The nanobody in this run covered a mostly helical surface on a Fido domain-containing protein from Streptomyces. Leucine, valine, alanine and phenylalanine side chains lay there alongside charged and polar ones, with a few loop residues completing the site. No experimental measurements were used, so every structure and outcome below is a computational prediction.

Target sequence: MFGAELYPTLHDKAAALLHSVARNHALIDGNKRTAWLAMRVFLRFNGAGADTAPPPVSVAGPFVEEVAQDLLDVPAIAKRLSDWFPLP

Starting nanobody: EVQLVESGGGLVQPGGSLRLSCAASGYTGGIILTGWYRQAPGKGREFVAAIVNIGVTIYADSVKGRFTISRDNSKNTVYLQMNSLRAEDTAVYYCAAGDVSEELRDYWGQGTQVTVSS

Modelled complex:
Amino acid sequence: MFGAELYPTLHDKAAALLHSVARNHALIDGNKRTAWLAMRVFLRFNGAGADTAPPPVSVAGPFVEEVAQDLLDVPAIAKRLSDWFPLP
Amino acid sequence: EVQLVESGGGLVQPGGSLRLSCAASGYTGGIILTGWYRQAPGKGREFVAAIVNIGVTIYADSVKGRFTISRDNSKNTVYLQMNSLRAEDTAVYYCAAGDVSEELRDYWGQGTQVTVSS
Repeated sequence: MFGAELYPTLHDKAAALLHSVARNHALIDGNKRTAWLAMRVFLRFNGAGADTAPPPVSVAGPFVEEVAQDLLDVPAIAKRLSDWFPLP
Repeated sequence: EVQLVESGGGLVQPGGSLRLSCAASGYTGGIILTGWYRQAPGKGREFVAAIVNIGVTIYADSVKGRFTISRDNSKNTVYLQMNSLRAEDTAVYYCAAGDVSEELRDYWGQGTQVTVSS
């Protein structure tokens, strides 16, 4: 058990969402794009990344692939997301 | 263009339950995430729960275990089942949806009042 709160920060929650969708075995070819876009929408609703350009597909694609292959844990994912989509 | 209409709010006693509905209409094929947010008087908007089009859910820590978000794809409707309601849950509840058909676009409903009072 990770302390009292499993995903305490906004970017931790976004990372958990991205990880869960990217790793979901119920879908085939759409999981990675769906995971990326759902995470972006979630962060946007919460005000993160409002003034920043998202990373290009050439960067985002390999990142989401690493998430889908379980090569990054949630804290590592959250760190990367906070860099790309900071809170104002 | 997407329109979201919330319903199901009302007055309820502490410990009670309500079920909110968020019906989406218009061009809804690009909706990837639908969520619930709430705003109490004099406070900022607070995330409550969200559901991805494929069913993955996420919750604010303050509502986990008490609230359940779900979706009926055939009705383009997202539900928030609220159990064990407390006074601090009193707020206007807003539905929001993110659409990715062309560019990211956000849609918000007008809100439904939930009041938890003795």

Residues are numbered sequentially along each chain, without an antibody numbering scheme. At the start, the binder's CDR1 lay against the target helix running from Thr34 to Phe45, CDR2 reached toward target Leu17 and Val21, and CDR3 lay beside target Arg40 and Arg44. Framework residues also took part. Each trial made one mutation in the template, meaning the best design up to that point, and was compared with it.

The first trial put phenylalanine in place of the binder's Val52, a CDR2 residue that rested against target Leu17, Val21 and Ala38. The design ranked far lower, and valine stayed. The complex could not be placed with confidence, so there were no reliable new contacts to examine. A plausible reason is that the aromatic ring was too large for a space that valine already filled.

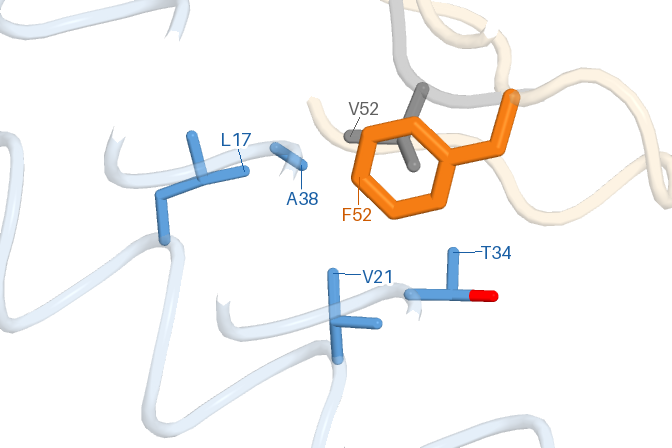
Phenylalanine (orange) in place of binder Val52 (gray), with target Leu17, Val21, Thr34 and Ala38 in blue. Here and below, any dashes link polar atoms that lie close in one sampled model; the discussion ignores those that don't recur across predictions.

Trial 2 introduced glutamate in place of Gly98 in CDR3, which only grazed target Val41 and Phe45. This variant ranked far below the template and was dropped. Its binding geometry was also uncertain. Glutamate may have forced bulk and charge against a nonpolar patch, or the loop may have needed a backbone shape that glycine adopts more easily.

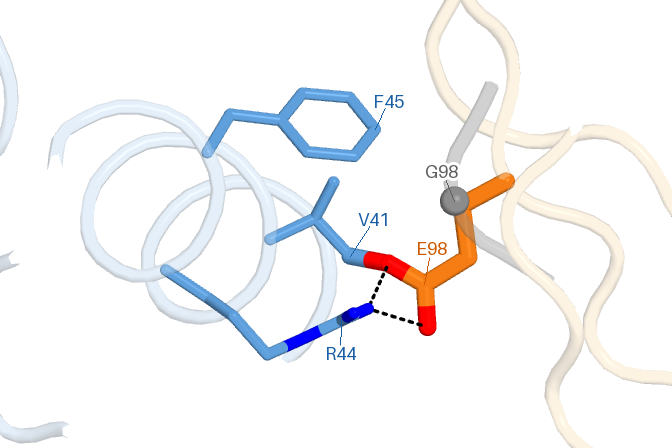
Glutamate in place of binder Gly98, with target Val41, Arg44 and Phe45.

In trial 3, leucine went in place of Ile58, a CDR2 residue in contact with target Lys13 and Phe42. The design ranked higher and became the template. Leucine kept the same partners, while the binder's Leu33 gained a contact with target Leu17. Since leucine and isoleucine are isomers, the benefit probably came from shape: moving the branch farther from the backbone may have let neighboring side chains settle together more closely.

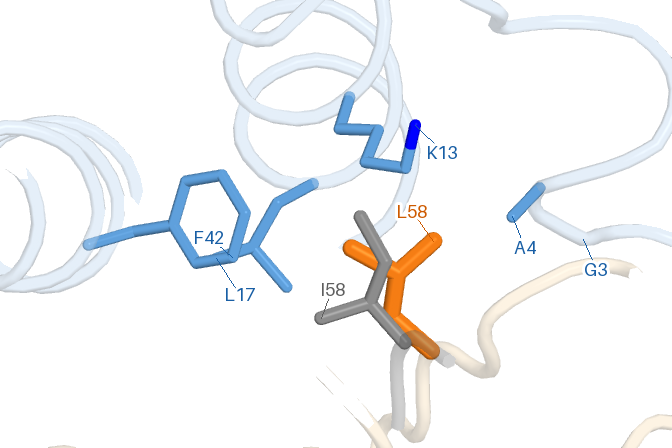
Leucine in place of binder Ile58, with target Lys13, Leu17 and Phe42 among the residues drawn.

Trial 4 placed isoleucine in place of Asp106 in CDR3. The aspartate touched target Arg44 and Phe45 and formed a salt bridge with the arginine. Ranking higher, the mutation was carried forward with Leu58. Isoleucine still touched both residues, although the salt bridge was gone and binder Leu104 lost contact with Arg44. Covering the phenylalanine ring and the arginine's hydrocarbon stem with a nonpolar side chain was probably worth more than the ion pair, which has to repay the cost of stripping water from both charges.

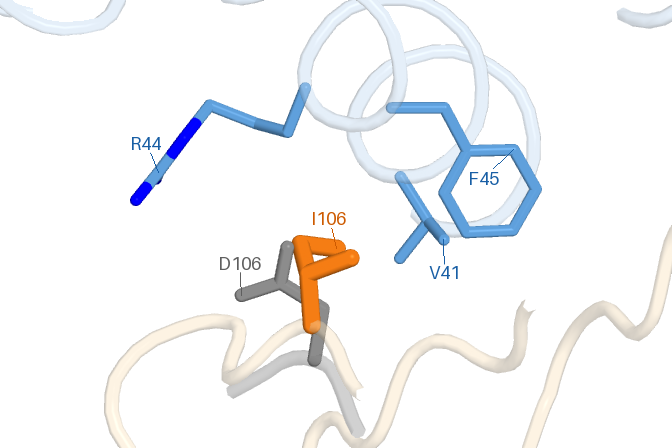
Isoleucine in place of binder Asp106, with target Val41, Arg44 and Phe45.

Methionine in place of Ala96, at the base of CDR3 and against target Phe45, made up trial 5. It ranked lower, so alanine was retained. Methionine also touched Phe45, and binder Leu104 regained target Arg44, but the framework residue Trp108 lost its contact with Phe45. The longer side chain seems to have competed with the tryptophan for room around the same ring.

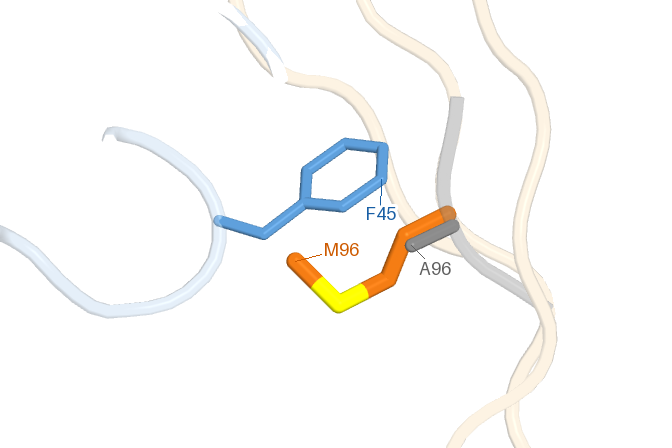
Methionine in place of binder Ala96, with target Phe45.

Trial 6 tested threonine in place of Val100, a CDR3 residue that leaned on target Leu37. The ranking was essentially unchanged, and the template kept valine. Threonine preserved the Leu37 contact. It has nearly the shape of valine, with a hydroxyl replacing one methyl group, and the position may have been exposed enough to accept that polarity.

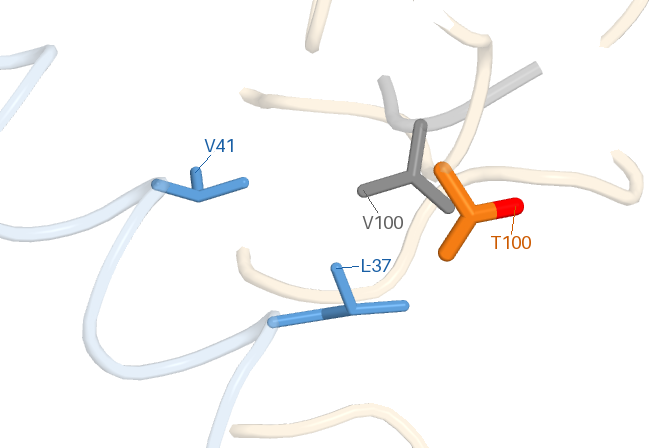
Threonine in place of binder Val100, with target Leu37 and Val41.

For trial 7, the mutation was phenylalanine in place of Leu33. This CDR1 leucine sat among target Leu17, Val41, Phe42 and Phe45. The result ranked far lower and was set aside. Phenylalanine reached the same residues, but binder Ile32 lost target Val41 and binder Val52 lost target Leu17. New contacts from binder Ile54 to target Val21 and from binder Asp61 to target Leu6 evidently did not compensate. The ring probably wedged its neighbors away from a closely fitted surface.

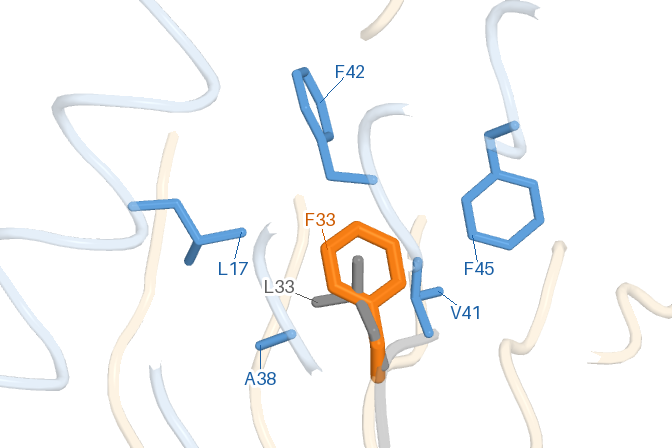
Phenylalanine in place of binder Leu33, with target Leu17, Ala38, Val41, Phe42 and Phe45.

Trial 8 used serine in place of Asn53, a CDR2 residue that only brushed target Thr34. The variant ranked about level with the template and was not adopted. Serine made no consistent contact with the target, which suggested that the asparagine's light touch had contributed little.

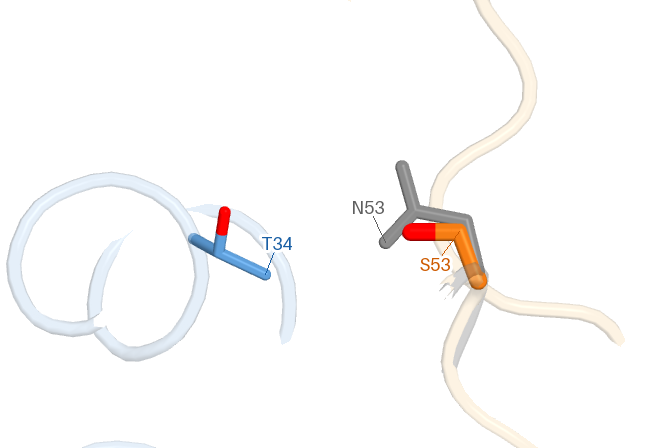
Serine in place of binder Asn53, with target Thr34.

Trial 9 returned to CDR1 with glutamate in place of Leu33, the residue set among target Leu17, Val41, Phe42 and Phe45. This design ranked lower, and leucine remained. Glutamate kept the valine and both phenylalanines as partners but exchanged Leu17 for Ala38, while binder Ile54 picked up target Val21. Burying a carboxylate among nonpolar groups is generally costly. Taken with the phenylalanine result, this suggested that the site needed both moderate size and a nonpolar side chain.

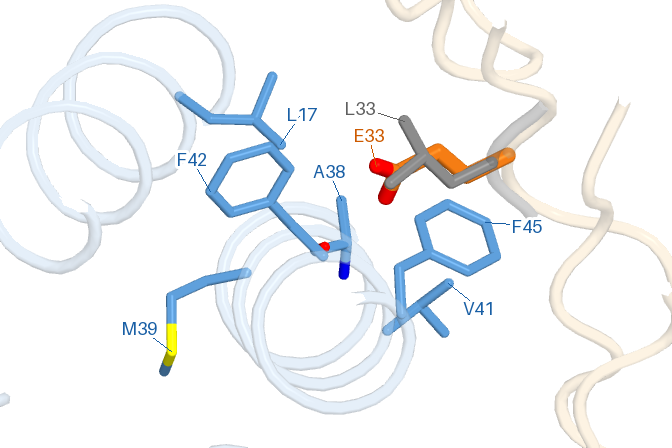
Glutamate in place of binder Leu33, with target Leu17, Ala38, Met39, Val41, Phe42 and Phe45.

In trial 10, methionine was put in place of Ile106, the CDR3 residue lying on target Arg44 and Phe45. The template held, as the variant ranked lower. Methionine touched the same residues, so the contacts did not explain the difference. Nonpolar character alone was apparently insufficient, and the compact, branched isoleucine may have fitted better than a flexible chain.

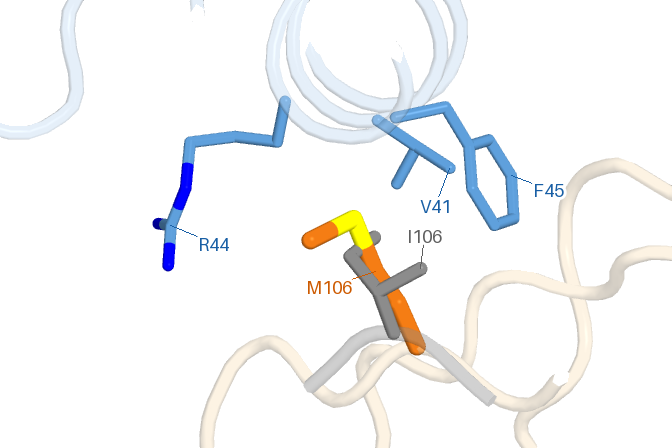
Methionine in place of binder Ile106, with target Val41, Arg44 and Phe45.

Trial 11 brought tyrosine in place of Asn53, at the fringe of target Thr34. The ranking hardly moved, and asparagine stayed. Tyrosine made only glancing contact with target Leu27 and Thr34, and neighboring binder Val52 lost target Leu17 and Val21. The ring probably had room at the edge of the interface, though the contacts did not reveal why those losses carried no evident cost.

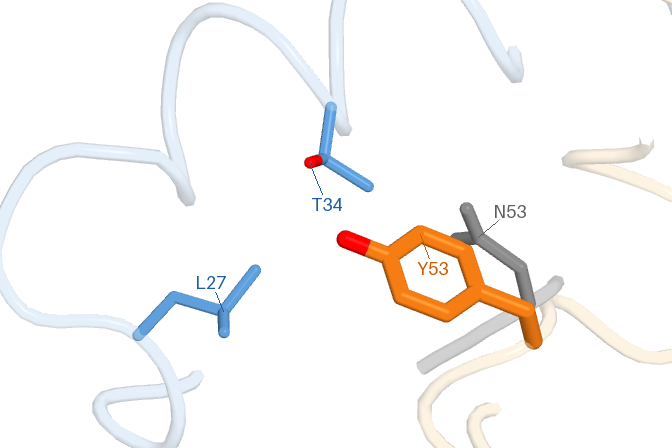
Tyrosine in place of binder Asn53, with target Leu27 and Thr34.

Threonine in place of Asn53 followed in trial 12, again replacing the faint contact with target Thr34. The design ranked much the same as the template, which was left alone. Threonine had no lasting target contact; elsewhere, binder Asp61 gained target Leu6 and binder Ile54 lost target Leu27. With small and large replacements faring alike, position 53 appeared to contribute little to predicted binding.

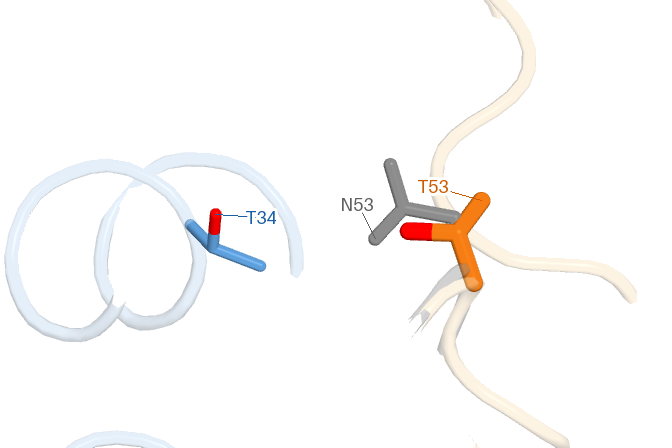
Threonine in place of binder Asn53, with target Thr34.

Trial 13 set tyrosine in place of Val52, the CDR2 residue nestled against target Leu17, Val21 and Ala38. It ranked lower and was discarded. Tyrosine kept Val21 and Ala38, reached target Leu27 and formed a hydrogen bond with target Thr34, but lost Leu17. As with phenylalanine, the ring was probably too bulky for the space. The hydrogen bond may have softened the penalty without cancelling it.

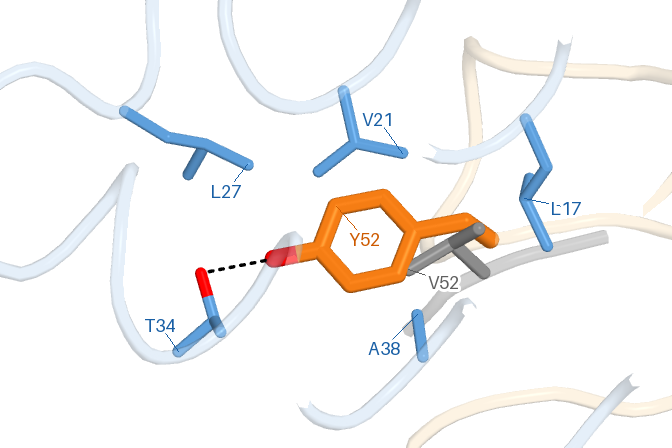
Tyrosine in place of binder Val52, with target Leu17, Val21, Leu27, Thr34 and Ala38.

Trial 14 had isoleucine in place of Leu104, a CDR3 residue that touched target Arg40 in the template. The variant ranked higher, and Ile104 joined Leu58 and Ile106 in the new template. Isoleucine kept Arg40 and also reached target Val41 and Arg44. Branching close to the backbone probably brought more nonpolar surface against the valine and the arginine stems. This was the reverse of the exchange favored at position 58, so the better isomer seemed to depend on local shape.

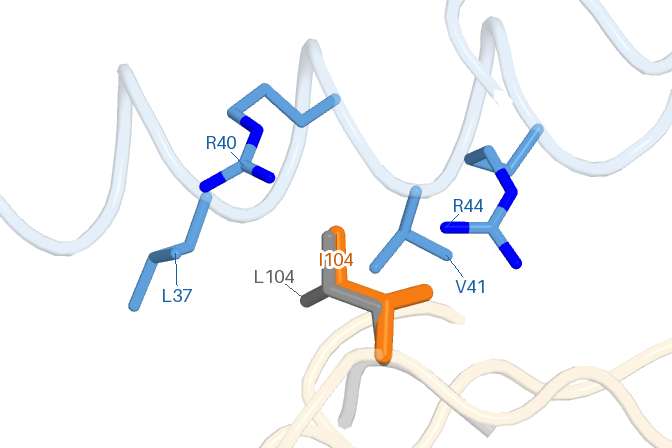
Isoleucine in place of binder Leu104, with target Leu37, Arg40, Val41 and Arg44.

Trial 15 repeated phenylalanine in place of Leu33 on the updated template, where the leucine still met target Leu17, Val41, Phe42 and Phe45. Once more the design ranked far lower and was not kept. The ring retained those partners, but binder Ile32, Val52 and Ile54 lost target Val41, Leu17 and Thr34, respectively. Binder Asp61 also came close to the like-charged target Glu5. The recurring losses at Ile32 and Val52 supported crowding as the explanation.

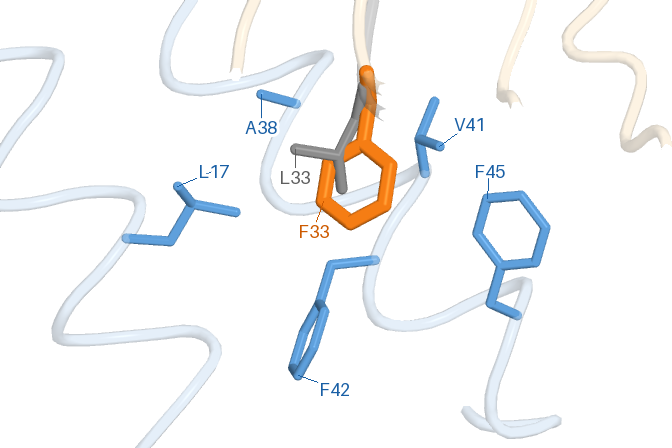
Phenylalanine in place of binder Leu33 on the Ile104 template, with target Leu17, Ala38, Val41, Phe42 and Phe45.

Trial 16 examined valine in place of Ala96, the CDR3 residue against target Phe45. The two designs ranked about equally, so alanine remained. Valine held the Phe45 contact, binder Tyr37 added a packing contact with target Asn46, and binder Asp61 again approached target Glu5. Unlike methionine, valine left the Trp108 contact intact, suggesting room for a modest increase in size but no reward for it.

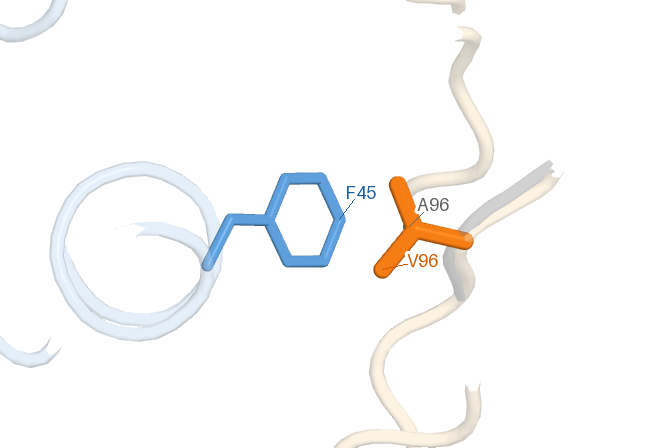
Valine in place of binder Ala96, with target Phe45.

The best design overall came from trial 14 and carried leucine in place of Ile58, isoleucine in place of Leu104 and isoleucine in place of Asp106. It ranked far higher than the starting nanobody, and its interface was predicted with confidence.

Final nanobody: EVQLVESGGGLVQPGGSLRLSCAASGYTGGIILTGWYRQAPGKGREFVAAIVNIGVTLYADSVKGRFTISRDNSKNTVYLQMNSLRAEDTAVYYCAAGDVSEEIRIYWGQGTQVTVSS

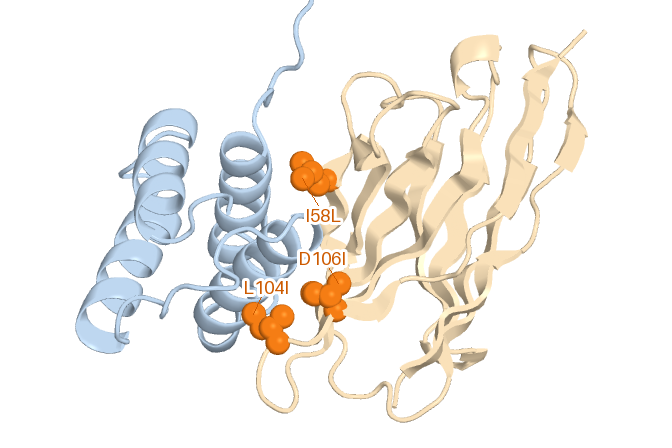
The whole final complex, with the target in pale blue, the binder in pale orange and the side chains that differ from the start as orange spheres.

On this target, the predictions favored closely fitted aliphatic side chains over the patch formed by Leu17, Val21, Ala38, Val41, Phe42 and Phe45. The preferred binder residues there were leucine at 33 and 58 and valine at 52. Along target Arg40, Val41, Arg44 and Phe45, isoleucine did best at binder positions 104 and 106, even at the price of a salt bridge. Binder Ile32, Tyr37, Phe47 and Trp108 also supported the modelled interface, with Tyr37 hydrogen bonding to target Asn46, but none was varied.

Binder position 53 tolerated every replacement tried, position 100 accepted valine or threonine, and position 96 accepted alanine or valine. The predictions argued against aromatic rings at 33 and 52, glutamate in place of Leu33 or Gly98, and methionine at 96 or 106. Overall, they favored compact nonpolar side chains that fitted the target without displacing their neighbors.